# Substitutions in a minibinder against a winged helix-turn-helix domain

A helical methionine, met by the binder at both its side chain and its backbone, is the landmark of this site on a winged helix-turn-helix domain-containing protein from Betaproteobacteria. All complexes described here are models, and the binding outcomes are predictions drawn from them, not measurements.

Target sequence, possibly a single domain of the protein: MPVEMPVETRVKTPEKILAALMARPDLTLAGLASSIGKSLSAVERATARLVREEKLRFVGPKKGGHWEVLE

Starting minibinder, 78 residues: SNSVKKLAKITTKEFTIVILQAGKKTGNAFVFIAFPKKYVKDGKLDKKVEKKIKRILNDFQRRNNIKIEDIVIIKLPQ

Backbone model:
């Protein structure tokens, strides 16, 4: 069956965050928020949850570090 | 809880595709990321780039005997 490009998606914010950071591990939270169309506070809460759930970690210094998607 | 499994990461000059499986009931999902902004015109992805993405995704479905149920487009800041 051919793939179609949808207008809307069922994918939720945590999945969008993980995918964006797999593609660009050096995104800032502001850049991530801009990329997926969410507020900075929503992204901050979602990334904190992903870190708590051990699905995401930040590696290196606060300036110049990067994200690692775990699993 | 949310469970996400990476099925593939495909990088070309124009974009990066990440193919994900999010839980059993949500089906497959992936993120398209257009690295340079020049491939977005009038708020839409360049048709040649879109055709290339569809070809890559269709090939992935056939080779792996899976169904891609959802597609997300993410634009990277430049």
């Amino acid at each position: 069956m051919p793939v179609e490009m949808p207008v809307e998606t069922r994918v939720k914010t945590p999945e969008k965050i993980l995918a964006a950071l797999m593609a660009r591990p050096d995104l800032t939270l502001a850049g991530l928020a801009s990329s997926i169309g969410k507020s900075l506070s929503a992204v901050e809460r979602a990334t904190a949850r992903l870190v708590r759930e051990e699905k995401l970690r930040f590696v290196g210094p606060k300036k110049g570090g990067h994200w690692e998607v775990l699993e | 809880s949310n469970s996400v499994k990476k099925l593939a990461k495909i990088t070309t000059k124009e974009f990066t595709i990440v193919i994900l499986q999010a839980g059993k009931k949500t089906g497959n999902a992936f993120v398209f990321i257009a690295f340079p902004k020049k491939y977005v015109k009038d708020g839409k992805l360049d048709k040649k780039v879109e055709k290339k993405i569809k070809r890559i995704l269709n090939d992935f479905q056939r080779r792996n005997n899976i169904k891609i149920e959802d597609i997300v487009i993410i634009k990277l800041p430049q």

In the starting design, binder strands 1 and 2 cover this methionine, target Met22, and its neighbours Leu18, Ala19 and Ala23. Binder helix 1 meets the target's N-terminal segment, while strand 4 runs past target Thr9 and Arg10 toward Leu27 and Ser35. Each mutant is made from, and compared with, the best design so far, called the reference.

## I71V

Predicted binding stays put with I71V. Binder Ile71, on strand 4, rests against target Val3, Met5 and Pro6, whereas valine, one carbon smaller, reaches only Met5. The contacts given up therefore seem to contribute little. The starting design remains the reference.

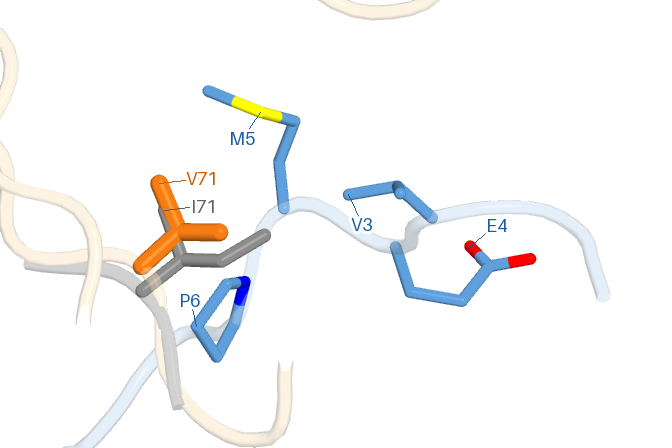
I71V beside target Val3, Glu4, Met5 and Pro6, with the old side chain in gray, the new one in orange and target residues in blue. Only one of the repeated predictions is pictured each time, with dashes for its possible hydrogen bonds; only those that persist from model to model count as bonds in the text.

## L57I

Modelled binding remains comparable after L57I. Either isomer at this helix 1 position touches target Val3, preserving a nonpolar pairing. Elsewhere, binder Asn58 stops packing against target Pro2 and Val3, and binder Ile73 picks up target Pro6, with no evident net effect. The substitution is not kept.

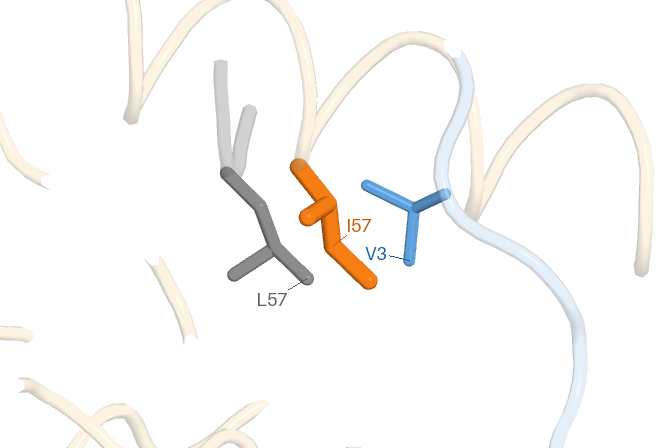
L57I beside target Val3.

## A34V

The A34V mutant is predicted to gain a great deal of affinity. Binder Ala34, on strand 3, has no persistent target contact, but valine reaches target Ala23. Because alanine leaves room above a helix surface, the added methyl groups plausibly fill a gap, and valine also suits a β-strand. Among other adjustments, binder Val18 replaces Leu20 against target Ala19, and binder Leu76 gains target Leu27. This mutant becomes the reference.

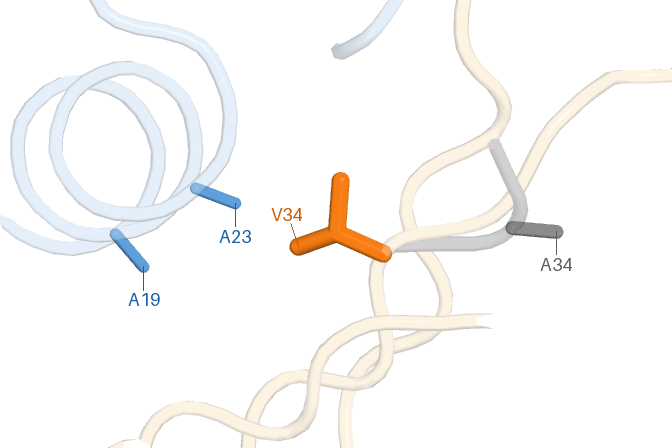
A34V with target Ala19 and Ala23, the old binder superposed on the new pose.

## V18T and I71K

With V18T and I71K in place, the binder is predicted to underperform the reference by a wide margin. In the reference, binder Val18 on strand 2 covers target Ala19 and Met22, and binder Ile71 touches target Pro6. The mutant cannot be placed reliably on the target, so its contacts are unknown. Both substitutions bring polar groups to nonpolar contacts, where shedding water is costly, but their effects cannot be separated. Neither is retained.

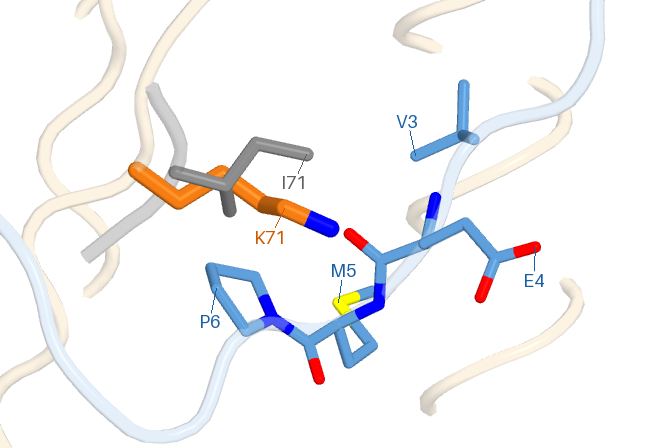
I71K with target Val3, Glu4, Met5 and Pro6, the mutant superposed on the earlier design's pose.

## I33Y

Following I33Y, the binder is expected to hold the target less tightly. Binder Ile33, on strand 3, touches target Met5, while tyrosine instead lies against target Val11, Glu15, Lys16 and Ala19. Broader contact is thus no guarantee of improvement. The ring may shield charged groups from water without compensating them, although the contacts alone do not explain the decline. Ile33 stays.

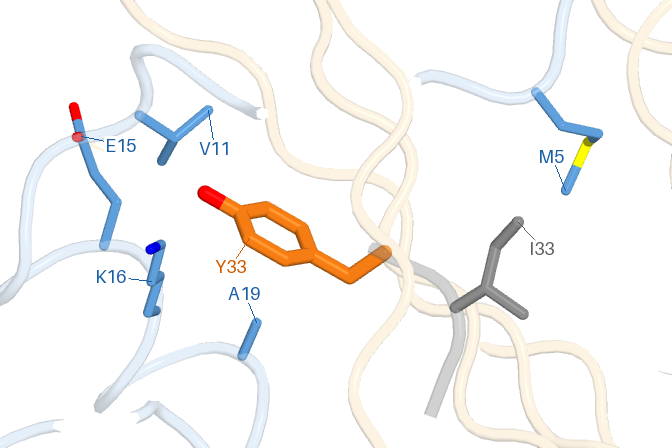
I33Y with target Met5, Val11, Glu15, Lys16 and Ala19.

## A22I

With A22I, computed binding goes up sharply. Binder Ala22, on strand 2, makes no lasting contact, whereas isoleucine leans on target Glu15, presumably along the methylene groups of its side chain. Binder Ser1 also gains hydrogen bonds to target Glu53 and Lys55, while binder Asp70 leaves target Val11. The benefit may combine local filling with better seating of the binder's N-terminus. The reference now carries A34V and A22I.

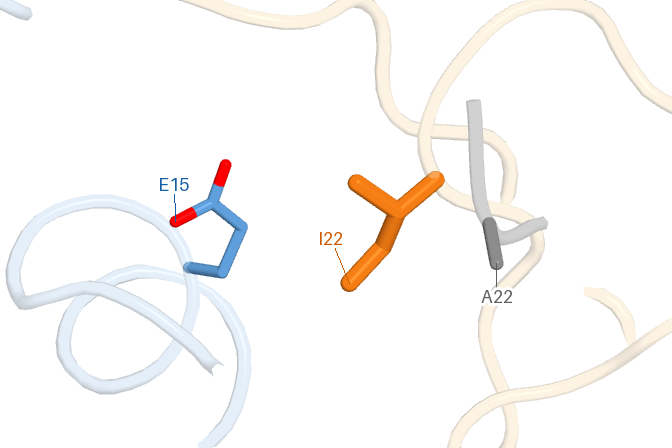
A22I beside target Glu15.

## S1Q

Predicted binding deteriorates after S1Q. Ser1, in the binder's N-terminal loop, sits against target Pro14 and hydrogen-bonds to target Glu53 and Lys55, engaging the latter through its backbone as well. Glutamine maintains none of this. Although it can form hydrogen bonds, it is probably too long for the geometry that a short hydroxyl side chain satisfies. Ser1 is retained.

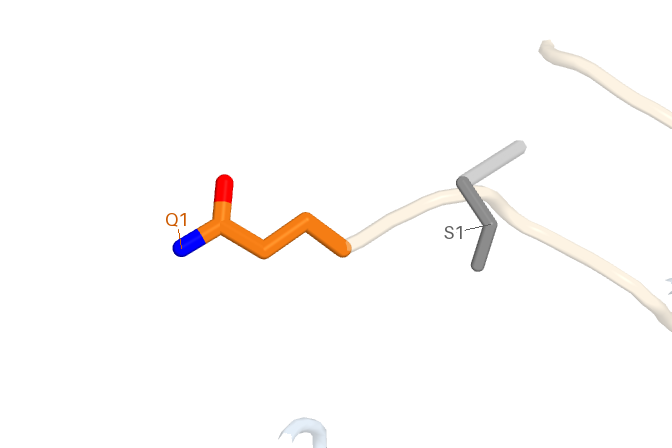
S1Q, with the old binder superposed on the new pose and no target residue near enough to draw.

## V34K

The V34K mutant is expected to lose substantial affinity. The contact between binder Val34 and target Ala23 disappears, and lysine finds no stable partner. Binder Ser1 and Asn2 also lose hydrogen bonds, and new packing by binder Phe30 against target Glu15, Lys16 and Ala19 does not compensate. A long, charged side chain seems ill suited to this small nonpolar patch, and the reference is unchanged.

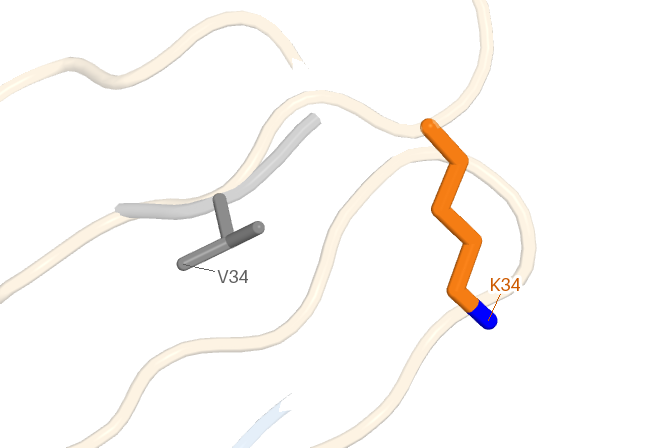
V34K, with the old binder overlaid on the new pose and no target residue within drawing range.

## I22R

With I22R in place, the modelled binder falls far short of the reference. Where isoleucine lay against target Glu15, arginine forms a salt bridge to it and a hydrogen bond to the backbone of target Arg10. However, binder Asn2 loses its own bond to Glu15, and binder Ser1 loses bonds to target Glu53 and Lys55. Arginine may compete with Asn2, unsettling the N-terminus for an ion pair worth little in water. Ile22 stays.

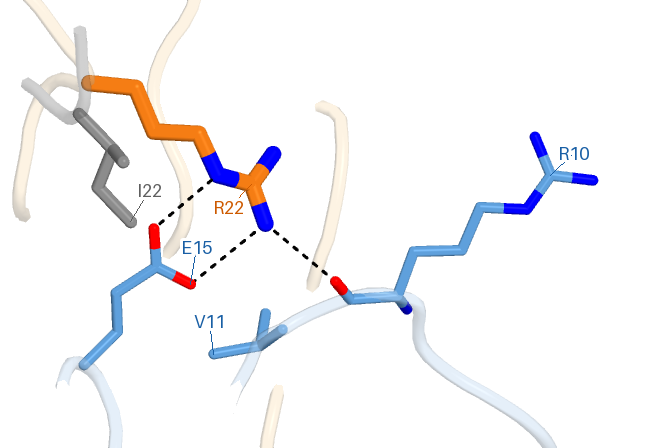
I22R with target Arg10, Val11 and Glu15.

## V34E and Q78K

Following V34E and Q78K, the binder is predicted to bind far less tightly. Glutamate at position 34, like lysine, fails to engage target Ala23, and binder Ser1 again loses hydrogen bonds. At the binder's C-terminus, glutamine and lysine alike only graze target Arg24. The resemblance to V34K points toward position 34, though a cost from Q78K cannot be excluded. Both are discarded.

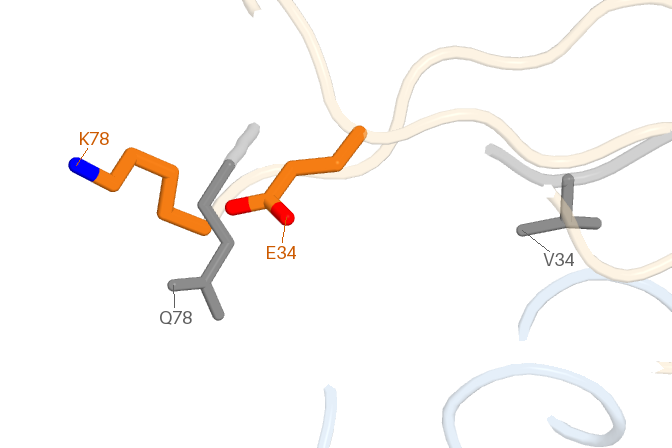
V34E and Q78K, with the old binder superposed on the new pose and no target residue close enough to show.

## V4M

Computed binding goes down steeply with V4M. Both valine and methionine at this strand 1 position contact target Leu18, but nearby binder Ser1 loses hydrogen bonds to target Glu53 and Lys55. Hydrophobicity alone is apparently insufficient: the longer, more flexible side chain may displace the start of the binder chain. Val4 is kept.

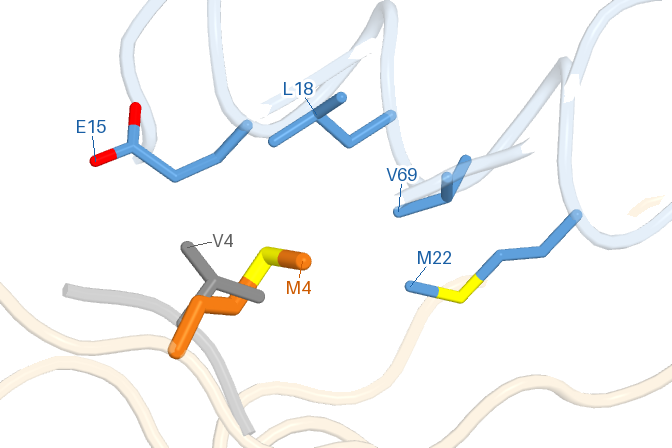
V4M with target Glu15, Leu18, Met22 and Val69.

## F30E

Modelled binding weakens after F30E. Binder Phe30, on strand 3, lies against target Val11, as does the glutamate replacing it. Binder Asp70 regains contact with that valine, while binder Asn2 loses its hydrogen bond to target Glu15. A carboxylate is probably a poorer cover for valine than an aromatic ring, and Phe30 remains.

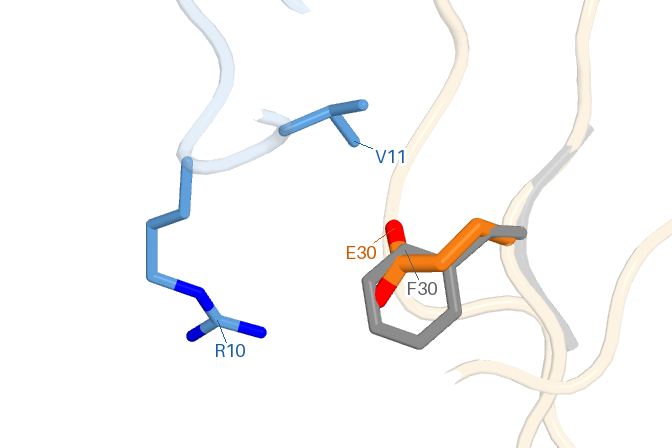
F30E beside target Arg10 and Val11.

## L57F and I71H

The mutant combining L57F and I71H is predicted to lose much of its affinity. Binder Phe57 lacks leucine's contact with target Val3, and binder His71 touches target Met5 where isoleucine touched Pro6. The whole binder shifts, gaining contacts with target Val11 and Ala19 but losing hydrogen bonds from its own Ser1 and Asn2. Since aliphatic replacements are tolerated at both positions, ring bulk or histidine's polarity may be responsible. Neither substitution is tested alone, and neither is kept.

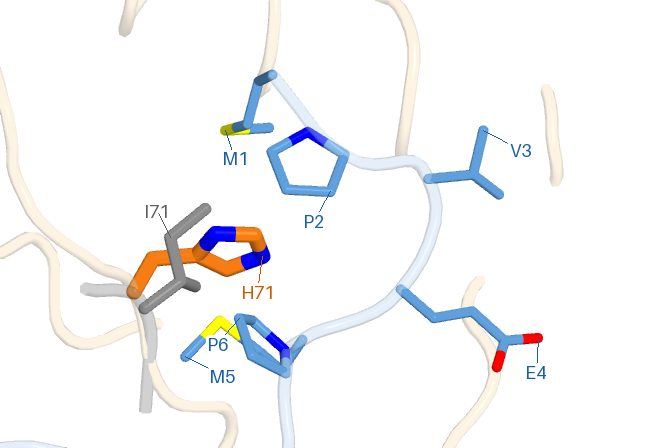
I71H with target residues Met1 through Pro6.

## I33S

With I33S in place, the binder is expected to underperform the reference. Binder Ile33 now only brushes target Met5, and serine has no sustained contact. Binder Phe30 and Phe32 leave target Val11 and binder Asn2 releases target Glu15, losses that new contacts elsewhere do not offset. As tyrosine also fares poorly, isoleucine may serve mainly to support strand 3 and position its neighbours. It is retained.

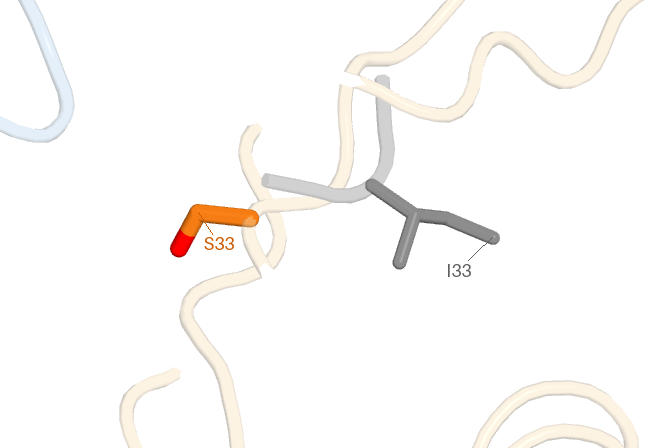
I33S, with the old binder overlaid on the new pose and no target residue near enough to draw.

## I22L

Following I22L, the binder is predicted to bind less tightly. Leucine still touches target Glu15, yet the hydrogen bonds from binder Ser1 to target Glu53 and Lys55 that arrived with A22I are lost. The two side chains are isomers, so shape is the likely difference, with β-branching perhaps holding the strand in a more suitable arrangement. The reference keeps Ile22.

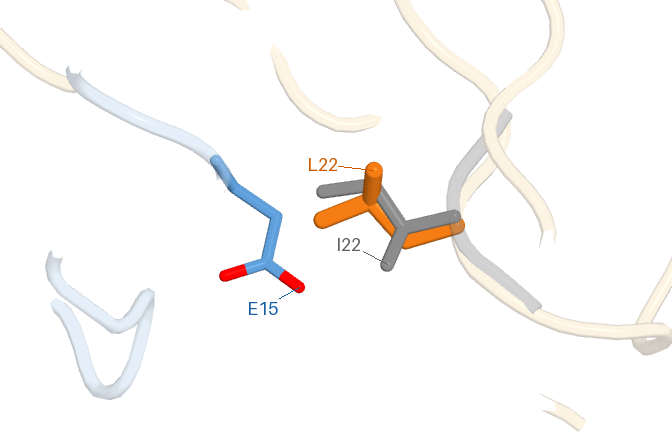
I22L beside target Glu15.

## N2D and F32Y

With N2D and F32Y, predicted binding drops markedly. Binder Asn2 hydrogen-bonds to target Glu15 and, through its backbone, to target Lys55, whereas aspartate keeps neither bond. Its side chain lacks the amide donor and may repel the glutamate. On strand 3, binder Tyr32 retains phenylalanine's contacts with target Val11, Glu15 and Ala19 but loses Lys16. Either substitution could contribute, and both are dropped.

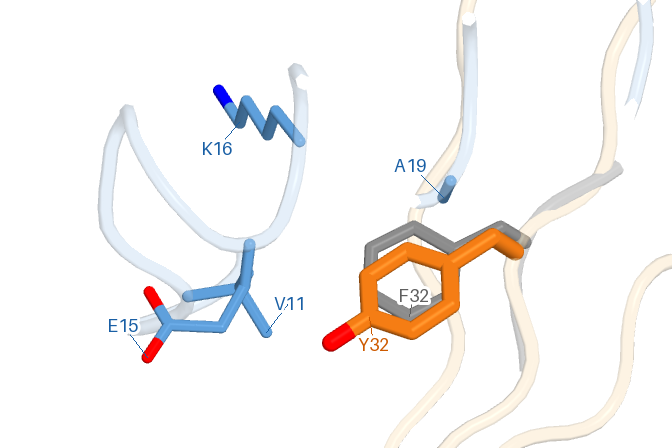
F32Y with target Val11, Glu15, Lys16 and Ala19.

## D70I

Computed binding deteriorates severely after D70I. Binder Asp70, on strand 4, nestles against target Thr9 and hydrogen-bonds to it and to the backbone of target Arg10. Isoleucine merely touches Arg10, and binder Ser1 also loses hydrogen bonds. This target loop appears to need an acceptor, which a hydrocarbon side chain cannot supply. The reference is unchanged.

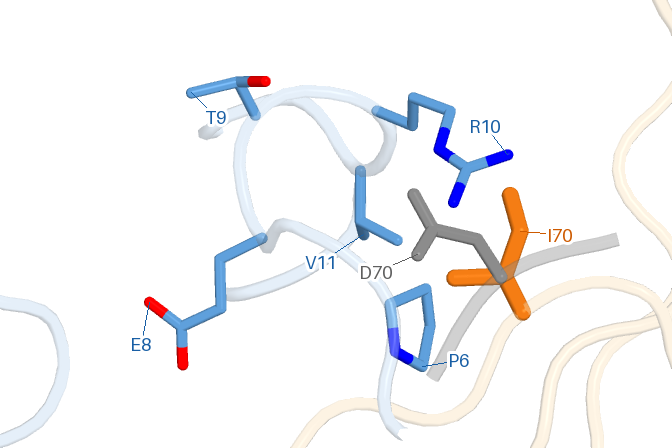
D70I with target Pro6, Glu8, Thr9, Arg10 and Val11.

## N65K and D70E

The mutant carrying N65K and D70E is expected to gain affinity. Binder loop position 65 has no persistent target contact as either residue. Binder Glu70 preserves aspartate's packing against target Thr9 and its hydrogen bonds to Thr9 and the Arg10 backbone. Meanwhile, binder Leu57 leaves target Val3, and binder Val72 leaves target Thr9. These contacts do not explain the gain, which might reflect glutamate's longer reach or lysine's added charge. Both substitutions enter the reference.

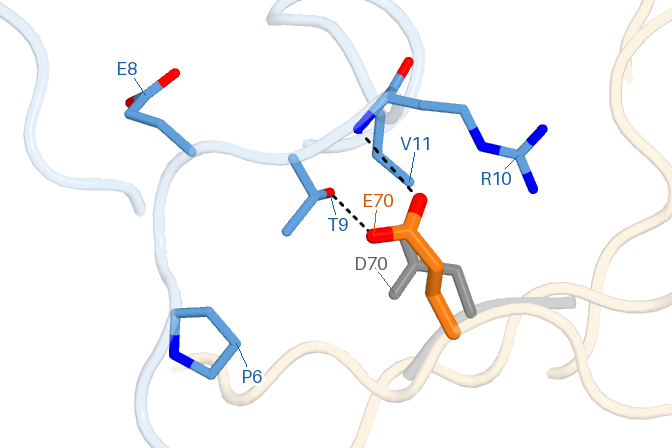
D70E with target Pro6, Glu8, Thr9, Arg10 and Val11.

## K54L

With K54L in place, the binder is predicted to match the reference. Neither lysine nor leucine at this helix 1 position engages the target consistently, so the added hydrophobic surface presumably has nothing to cover. The substitution is not adopted.

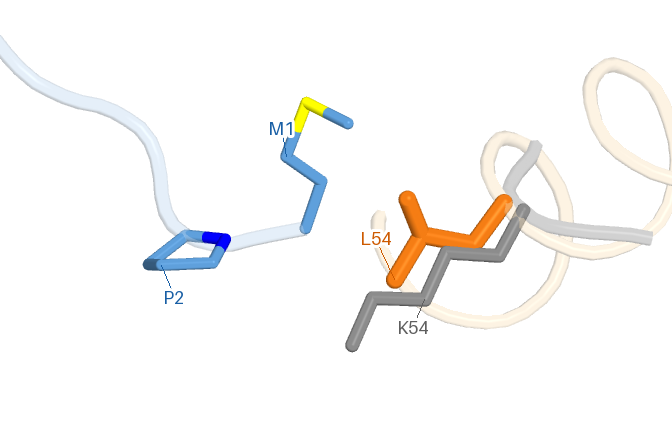
K54L with target Met1 and Pro2.

## The design carrying A22I, A34V, N65K and D70E

The best design overall combines these four substitutions. It is predicted to bind far better than the starting design, and its interface is modelled with confidence.

Final sequence: SNSVKKLAKITTKEFTIVILQIGKKTGNAFVFIVFPKKYVKDGKLDKKVEKKIKRILNDFQRRNKIKIEEIVIIKLPQ

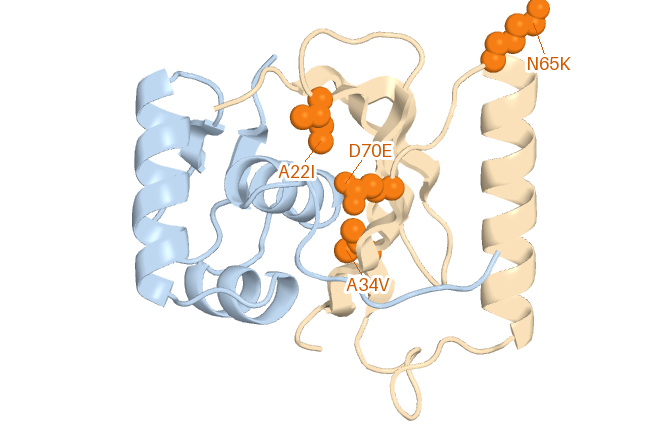
The final complex, with the target in pale blue, the binder in pale orange and side chains that differ from the start as orange spheres.

The predictions favor a closely fitted nonpolar face over the target helix bearing Glu15, Leu18, Ala19, Met22 and Ala23. β-Branched side chains fare best among those tried, with binder Val34 against target Ala23, Ile22 against Glu15 and Val4 against Leu18. Binder Val18 and Leu20 cover target Met22, and binder Phe30 and Phe32 cover target Val11, apparently supported by binder Ile33. Binder residues 74 to 77 extend the interface to target Leu27 and Ser35, although their preferences are untested.

At the edges, the predictions favor specific polar groups: serine and asparagine at binder positions 1 and 2 for target Glu53, Lys55 and Glu15, and a carboxylate at position 70 for target Thr9 and the Arg10 backbone, beside the salt bridge from binder Glu69 to Arg10. Contacts with the target's first few residues seem dispensable.

The models disfavor charge at binder positions 22, 30 and 34, longer side chains at 1 and 4, tyrosine or serine at 33, and a hydrocarbon at 70. Many mutants with weaker predicted binding also lose hydrogen bonds at the binder's N-terminus, so a new local contact is best judged by whether those bonds survive it.